A minibinder against a PqqD family protein

The starting design is an 89-residue minibinder that sits against a PqqD family protein from Sphingomonadaceae, mainly through its first helix and a strand near its C-terminus. All structures and binding effects here are computed, and would need experiments to confirm them.

Target: MTAAISGSTVVARNPSILFNDFDDGLMMMDIDSGNYFDIDSVGGRIWALIDAPATLDVICESLVAEYDVDADVCRTETIGFIEELAEKGLVTLQES

Starting design: DYIILTVEEAKEGAKERFEALKVILIDYFKPKSININIEMEEKEKGVLARGDFELIYKNGETEILTPYLFVEKIRPRKPSVTQRGPYER

The two are predicted to dock like this:
């Protein structure tokens, strides 16, 4: 069983992932597998927030401050998105 | 809460995604040149786009990659990851 993501979980980019912006999102490529992915502008903003490793709490604070969104919804959706990124090998998670 | 696109916006979205992928492929594979052909097909729920990316190398060798994209006209406004690959050879 993998540990659940908490507010203190540190999210970091996998450094082998290549990426490039487009108007409404981000294109990403995993060099090792040849898989490619895209994420929308909100996901792209999350990717920008983890340019350096960041905790879930910091990510959510930034998103709530930037978007007109309910904090609980933001947290739930951000956790789900980060879980998707981790499952696909785009980020790593470190518990503190 | 949903994102809603016209067919033309979905087609533009597909072109933008292929352009971003082109930059990644150029940066990684470092071809001498790249030829791209994109075909799009309107579907009920969005646009299916198929690319033929021909990478031409200095030694005369070529590689053809065939990425696919589907851009939905209607989707929830929440962050998500869409897996597109791997591209075909």
């Amino acid at each position: 069983m993998t540990a659940a993501i908490s507010g203190s979980t540190v999210v970091a980019r996998n450094p082998s992932i290549l990426f490039n912006d487009f108007d409404d999102g981000l294109m990403m490529m995993d060099i090792d597998s040849g898989n490619y992915f895209d994420i929308d502008s909100v996901g792209g903003r999350i990717w920008a927030l983890i340019d350096a490793p960041a905790t879930l709490d910091v990510i959510c604070e930034s998103l709530v401050a930037e978007y007109d969104v309910d904090a609980d919804v933001c947290r739930t959706e951000t956790i789900g998105f980060i879980e998707e990124l981790a499952e696909k090998g785009l980020v790593t998670l470190q518990e503190s | 809460d949903y994102i809603i696109l016209t067919v033309e916006e979905a087609k533009e979205g597909a072109k933008e995604r292929f352009e971003a992928l082109k930059v990644i492929l150029i940066d990684y594979f470092k071809p001498k040149s790249i030829n791209i052909n994109i075909e799009m097909e309107e579907k009920e729920k969005g646009v299916l786009a198929r690319g033929d990316f021909e990478l031409i190398y200095k030694n005369g060798e070529t590689e053809i990659l065939t990425p696919y994209l589907f851009v939905e006209k209607i989707r929830p406004r929440k962050p998500s990851v869409t897996q597109r690959g791997p591209y075909e050879r």

Along the binder's helix, A20, L21, I24, L25 and Y28 cover a largely hydrophobic patch that includes target L18, F22, M27 and M29, while R17 forms a salt bridge with target D38. Binder residues T82 to G85 pair backbone to backbone with the target strand bearing Y36 and D38, and R84 also bridges to that aspartate. Nearby, binder P79 and V81 rest against the target's helices.

In the first trial, once R17Q and L69F are made, the binder is predicted to grip the target far more loosely than the starting design, which remains the baseline. Glutamine still lies against target F22 and M27, but offers target D38 a neutral hydrogen bond in place of the salt bridge. F69 settles onto target M27 and Y36, which leucine only grazed. The lost charge pair is a plausible cause, though the two mutations cannot be separated.

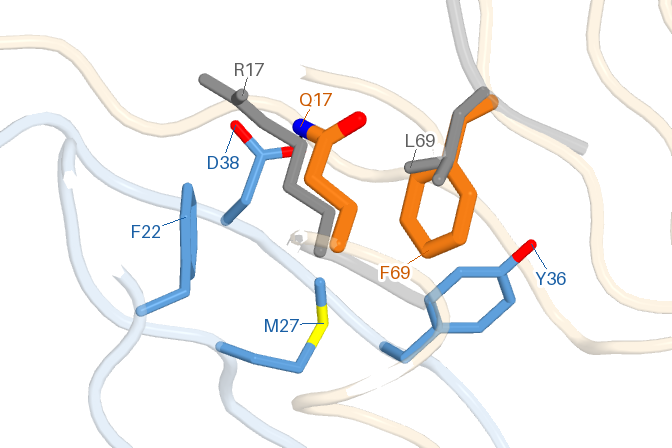
R17Q and L69F beside target F22, M27, Y36 and D38, with old side chains gray, new ones orange and target residues blue. In every panel, a dashed line is a polar contact in that particular model; the text goes by what most predictions agree on, which may be fewer bonds.

Modelling I24F with R84I suggests much poorer binding. The phenylalanine adds a contact with target M28, but its neighbours A20 and V23 lose target N20, and L25 loses target M29, as though the ring props the helix away. I84 keeps the backbone pairing with target Y36 and gives up the salt bridge to target D38.

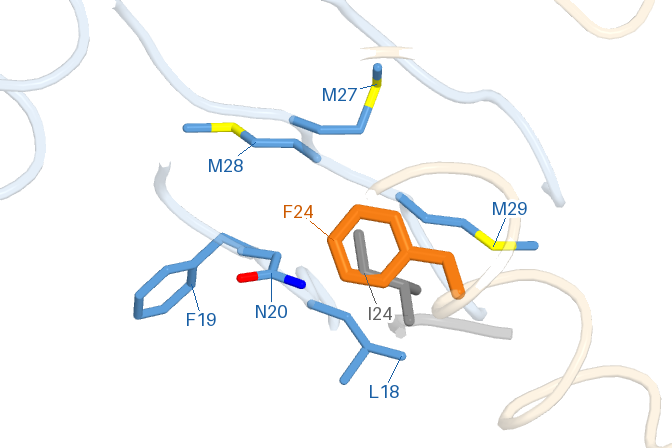
I24F among target L18, F19, N20, M27, M28 and M29.

Pairing K78N with R84I leaves the predicted hold looser than the baseline's. Loop residue 78 only skims target D40 and E77 in either form. I84 again trades the salt bridge for nonpolar contact, and binder Y68 loses its backbone hydrogen bond to target Y36. Suspicion falls on R84I, although it is not tested alone.

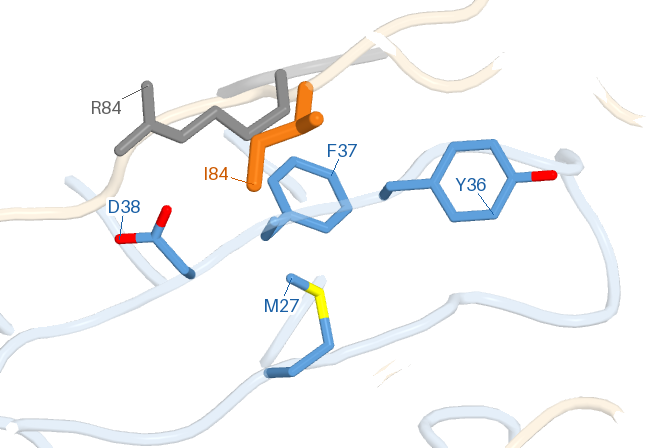
R84I beside target M27, Y36, F37 and D38.

In the E16R variant, the computed bond with the target is weaker than in the baseline. Binder E16 sits on the helix near target D23 and D24, so reversing its charge might seem helpful. The arginine, however, lies against target F22 and D23 without forming a salt bridge. The contacts do not explain the loss.

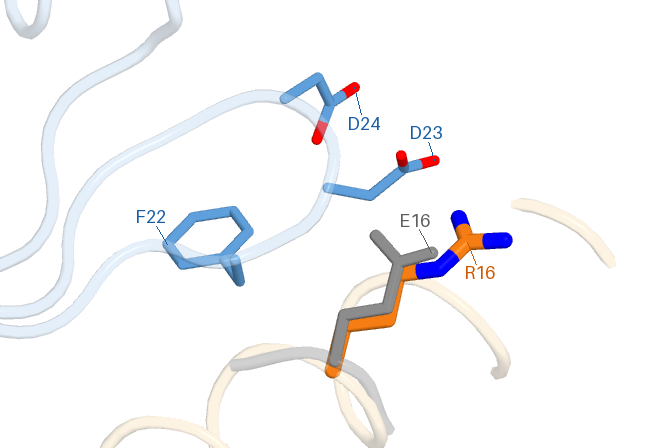
E16R near target F22, D23 and D24.

Carrying V7E, the binder forms a modelled interaction that roughly matches the baseline's. This position, early in the helix, makes no lasting contact with the target as either residue, and the mutation is not kept.

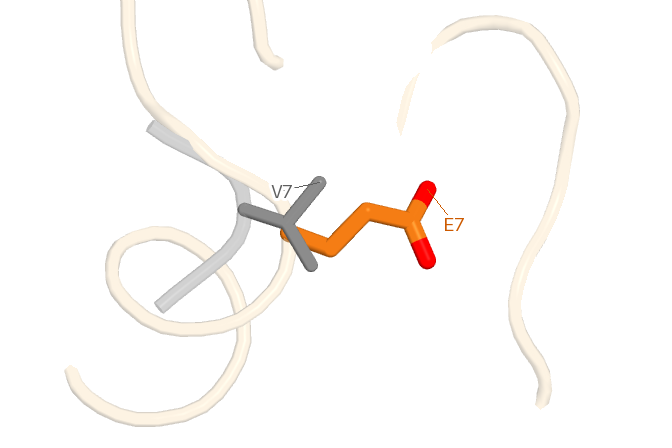
V7E, with no target residue near enough to draw.

With Y28I, the predicted interaction suffers. Isoleucine at this helical position retains the tyrosine's contacts with target L18 and I31 and adds target M29, while binder Y87 loses touch with target G34. A stiff, beta-branched side chain may fit the helix less comfortably, whatever contact it adds.

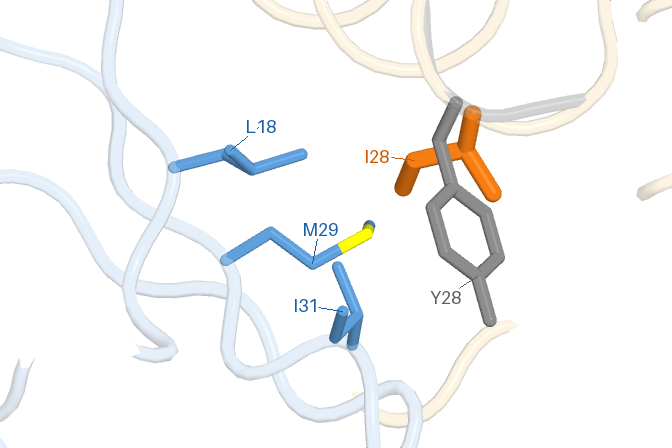
Y28I against target L18, M29 and I31.

Once D27E is made, the binder is expected to grip more tightly. The aspartate had no steady partner, whereas the longer glutamate just reaches target L18, and binder P79 picks up target E77. These are small changes, so glutamate's greater preference for helices may also contribute. D27E joins the baseline.

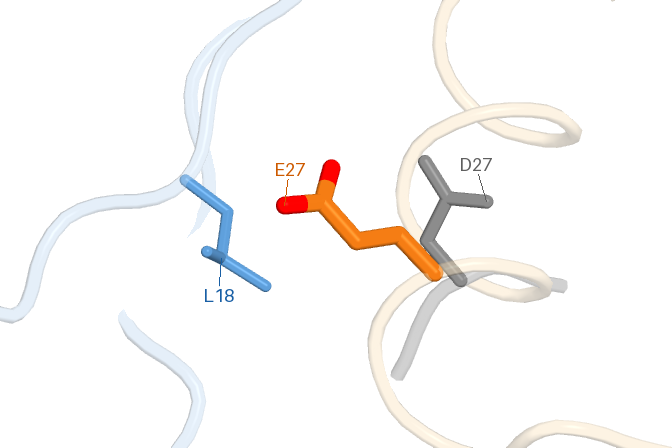
D27E beside target L18.

Modelling Y28M together with R84Y suggests better binding than this new baseline. Methionine spans target L18, M29 and I31, as isoleucine did, but with a flexible, unbranched chain that may settle more easily. Y84 preserves both the backbone pairing and the packing with target Y36. In the D27E baseline, R84 no longer shows its salt bridge to target D38, so replacing it may cost little. Both mutations are carried forward, and neither can be given sole credit.

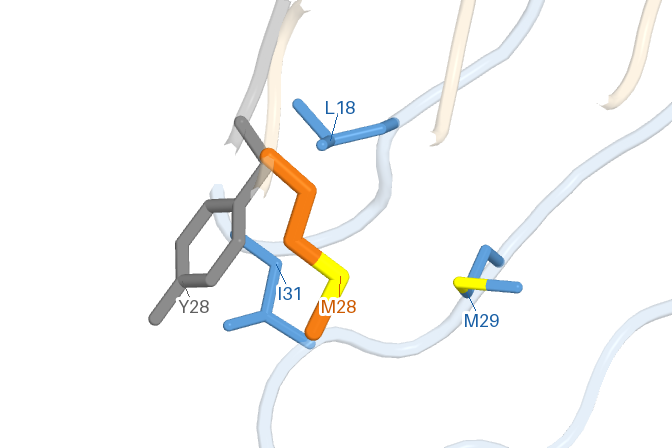
Y28M against target L18, M29 and I31.

R17V leaves the predicted hold far looser. Valine still touches target F22 and D38, but it cannot form the salt bridge and no longer reaches target M27. Binder L21 also shifts from target Y36 to target M27. As a single mutation, this trial argues directly that arginine's length and charge matter here.

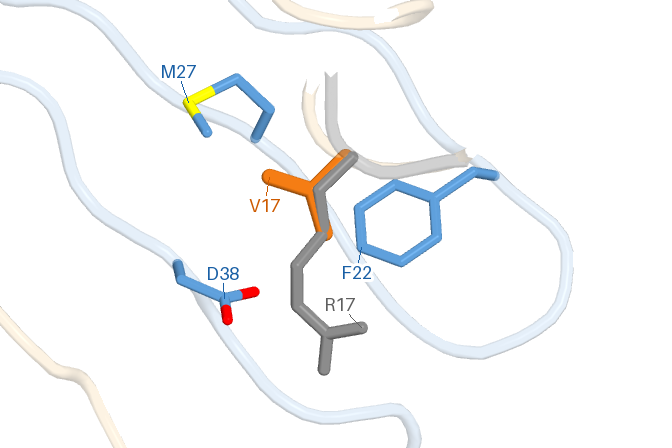
R17V beside target F22, M27 and D38.

In the variant with E16R and R17G, the computed bond is weaker than in the baseline. R16 now forms a salt bridge with target D24, but glycine loses the one to target D38 and hardly meets target F22 and M27. The new charge pair may soften the loss, but apparently cannot stand in for R17.

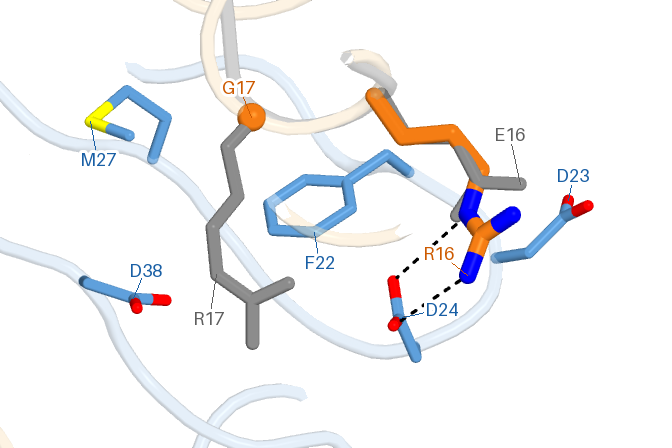
E16R and R17G near target F22, D23, D24, M27 and D38.

Carrying K73L, the binder is predicted to hold the target about as well as the baseline does. Neither side chain at this loop position engages the target steadily, and the lysine stays.

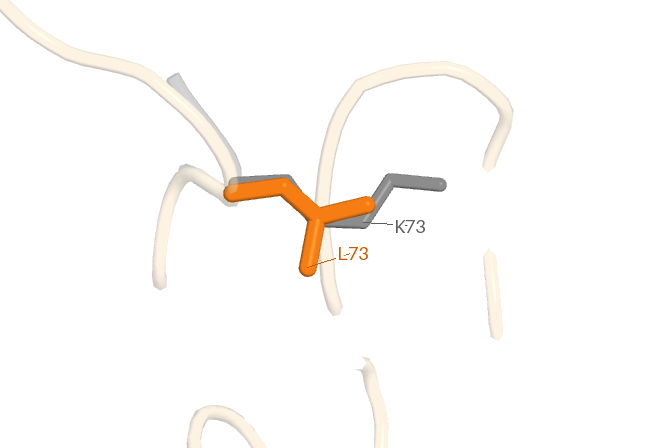
K73L, with no target residue within drawing range.

The modelled interaction is essentially unaffected by the binder mutation M28L. Leucine keeps target L18 and I31 and lets go of target M29, which suggests that this last contact is dispensable. The baseline retains methionine.

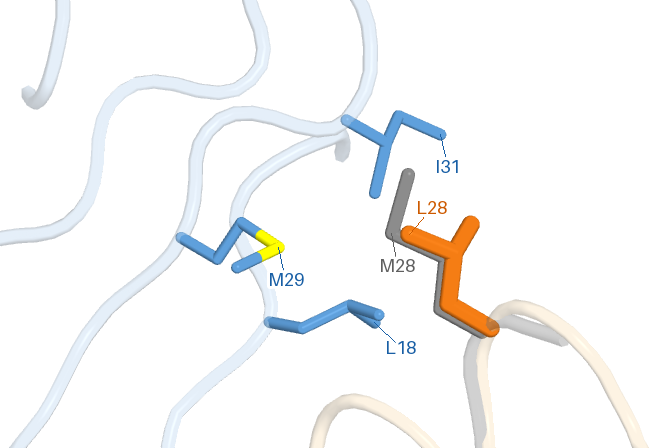
Binder M28L beside target L18, M29 and I31.

Once P86E is made, the binder is expected to grip more loosely. Either loop residue touches target G34, but contacts move elsewhere: E16 loses target F22, L21 swaps target Y36 for target M27, and P79 loses target E77. Y84 gains contact with target F37 and a hydrogen bond to target D38, evidently too little to compensate. Proline's rigidity may help position this segment.

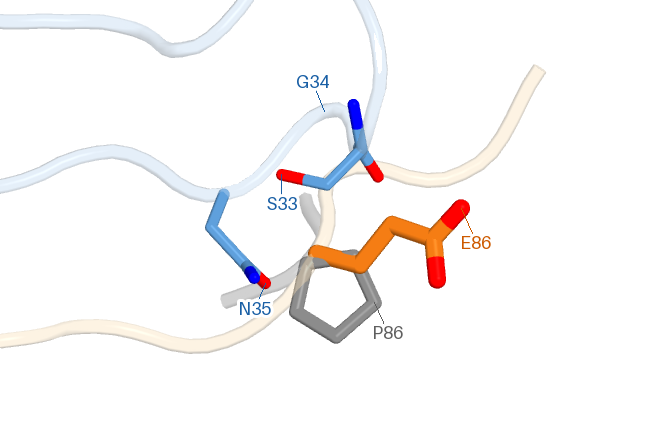
P86E near target S33, G34 and N35.

Modelling E16R with Q83E suggests largely unchanged binding. On the binder's strand, E83 keeps the glutamine's contacts with target F37 and K88, adding a salt bridge to that lysine and a hydrogen bond to target N35. R16 bridges to target D24. Such charge pairs may barely repay the cost of shedding water, or the mutations may offset each other. Neither is kept.

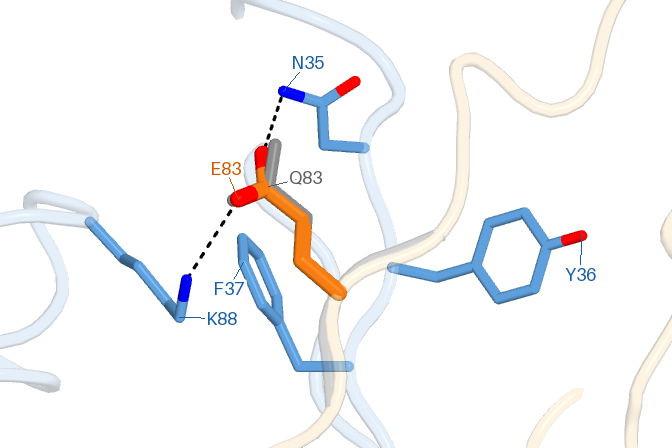
Q83E among target N35, Y36, F37 and K88.

The binder mutation M28R leaves the predicted hold about as it was. Arginine still lies against target L18 and I31, presumably through its aliphatic stem, and exchanges the contact with target M29 for a hydrogen bond to the backbone of target I31. The baseline is unchanged.

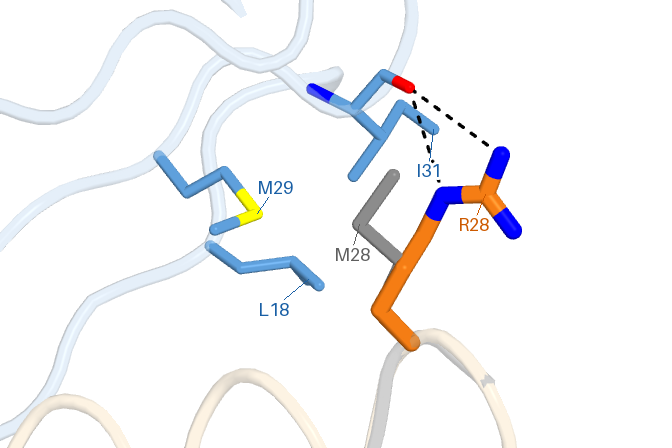
Binder M28R beside target L18, M29 and I31.

In the variant with R17V and G85P, the computed bond is far weaker than in the baseline. Valine touches target F22 and M27, but the salt bridge to target D38 is gone. P85 gains a backbone hydrogen bond to target Y36, while binder P86 loses target G34 and binder M28 loses target L18. R17V alone was already very damaging, so the proline's own effect is unclear.

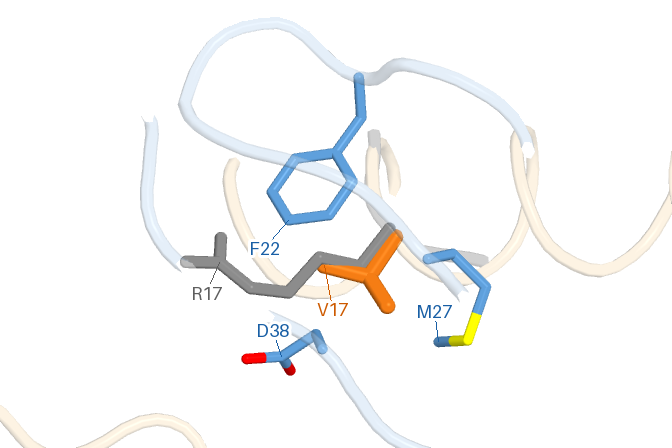
R17V near target F22, M27 and D38.

The best design overall carries D27E, Y28M and R84Y. It is predicted to bind far better than the start, and its interface is modelled with confidence.

Final design: DYIILTVEEAKEGAKERFEALKVILIEMFKPKSININIEMEEKEKGVLARGDFELIYKNGETEILTPYLFVEKIRPRKPSVTQYGPYER

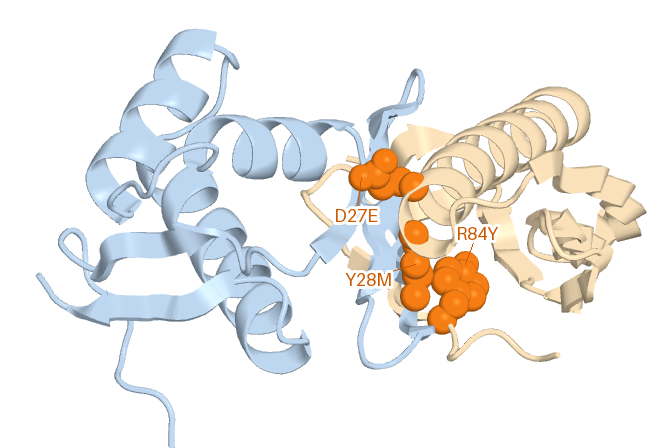
The whole final complex, with the target pale blue, the binder pale orange and side chains that differ from the start as orange spheres.

Against this target, the predictions favor a helix over the hydrophobic patch and a strand paired with target Y36 and D38. The clearest preference is for arginine at binder position 17, lying across target F22 and M27 and bridging to target D38; every variant without it fares worse. Binder A20, I24, P79 and V81 supply nonpolar packing, though none is probed alone. Glutamate is favored over aspartate at 27. At 28, methionine, leucine and arginine serve about equally against target L18 and I31, and tyrosine at 84 does well in combination with methionine at 28.

The predictions discourage isoleucine at 28 and glutamate in place of P86, and, less certainly because they come only in pairs, phenylalanine at 24 and isoleucine at 84. Extra salt bridges to target D24 and K88 bring no net predicted gain in the combinations tried.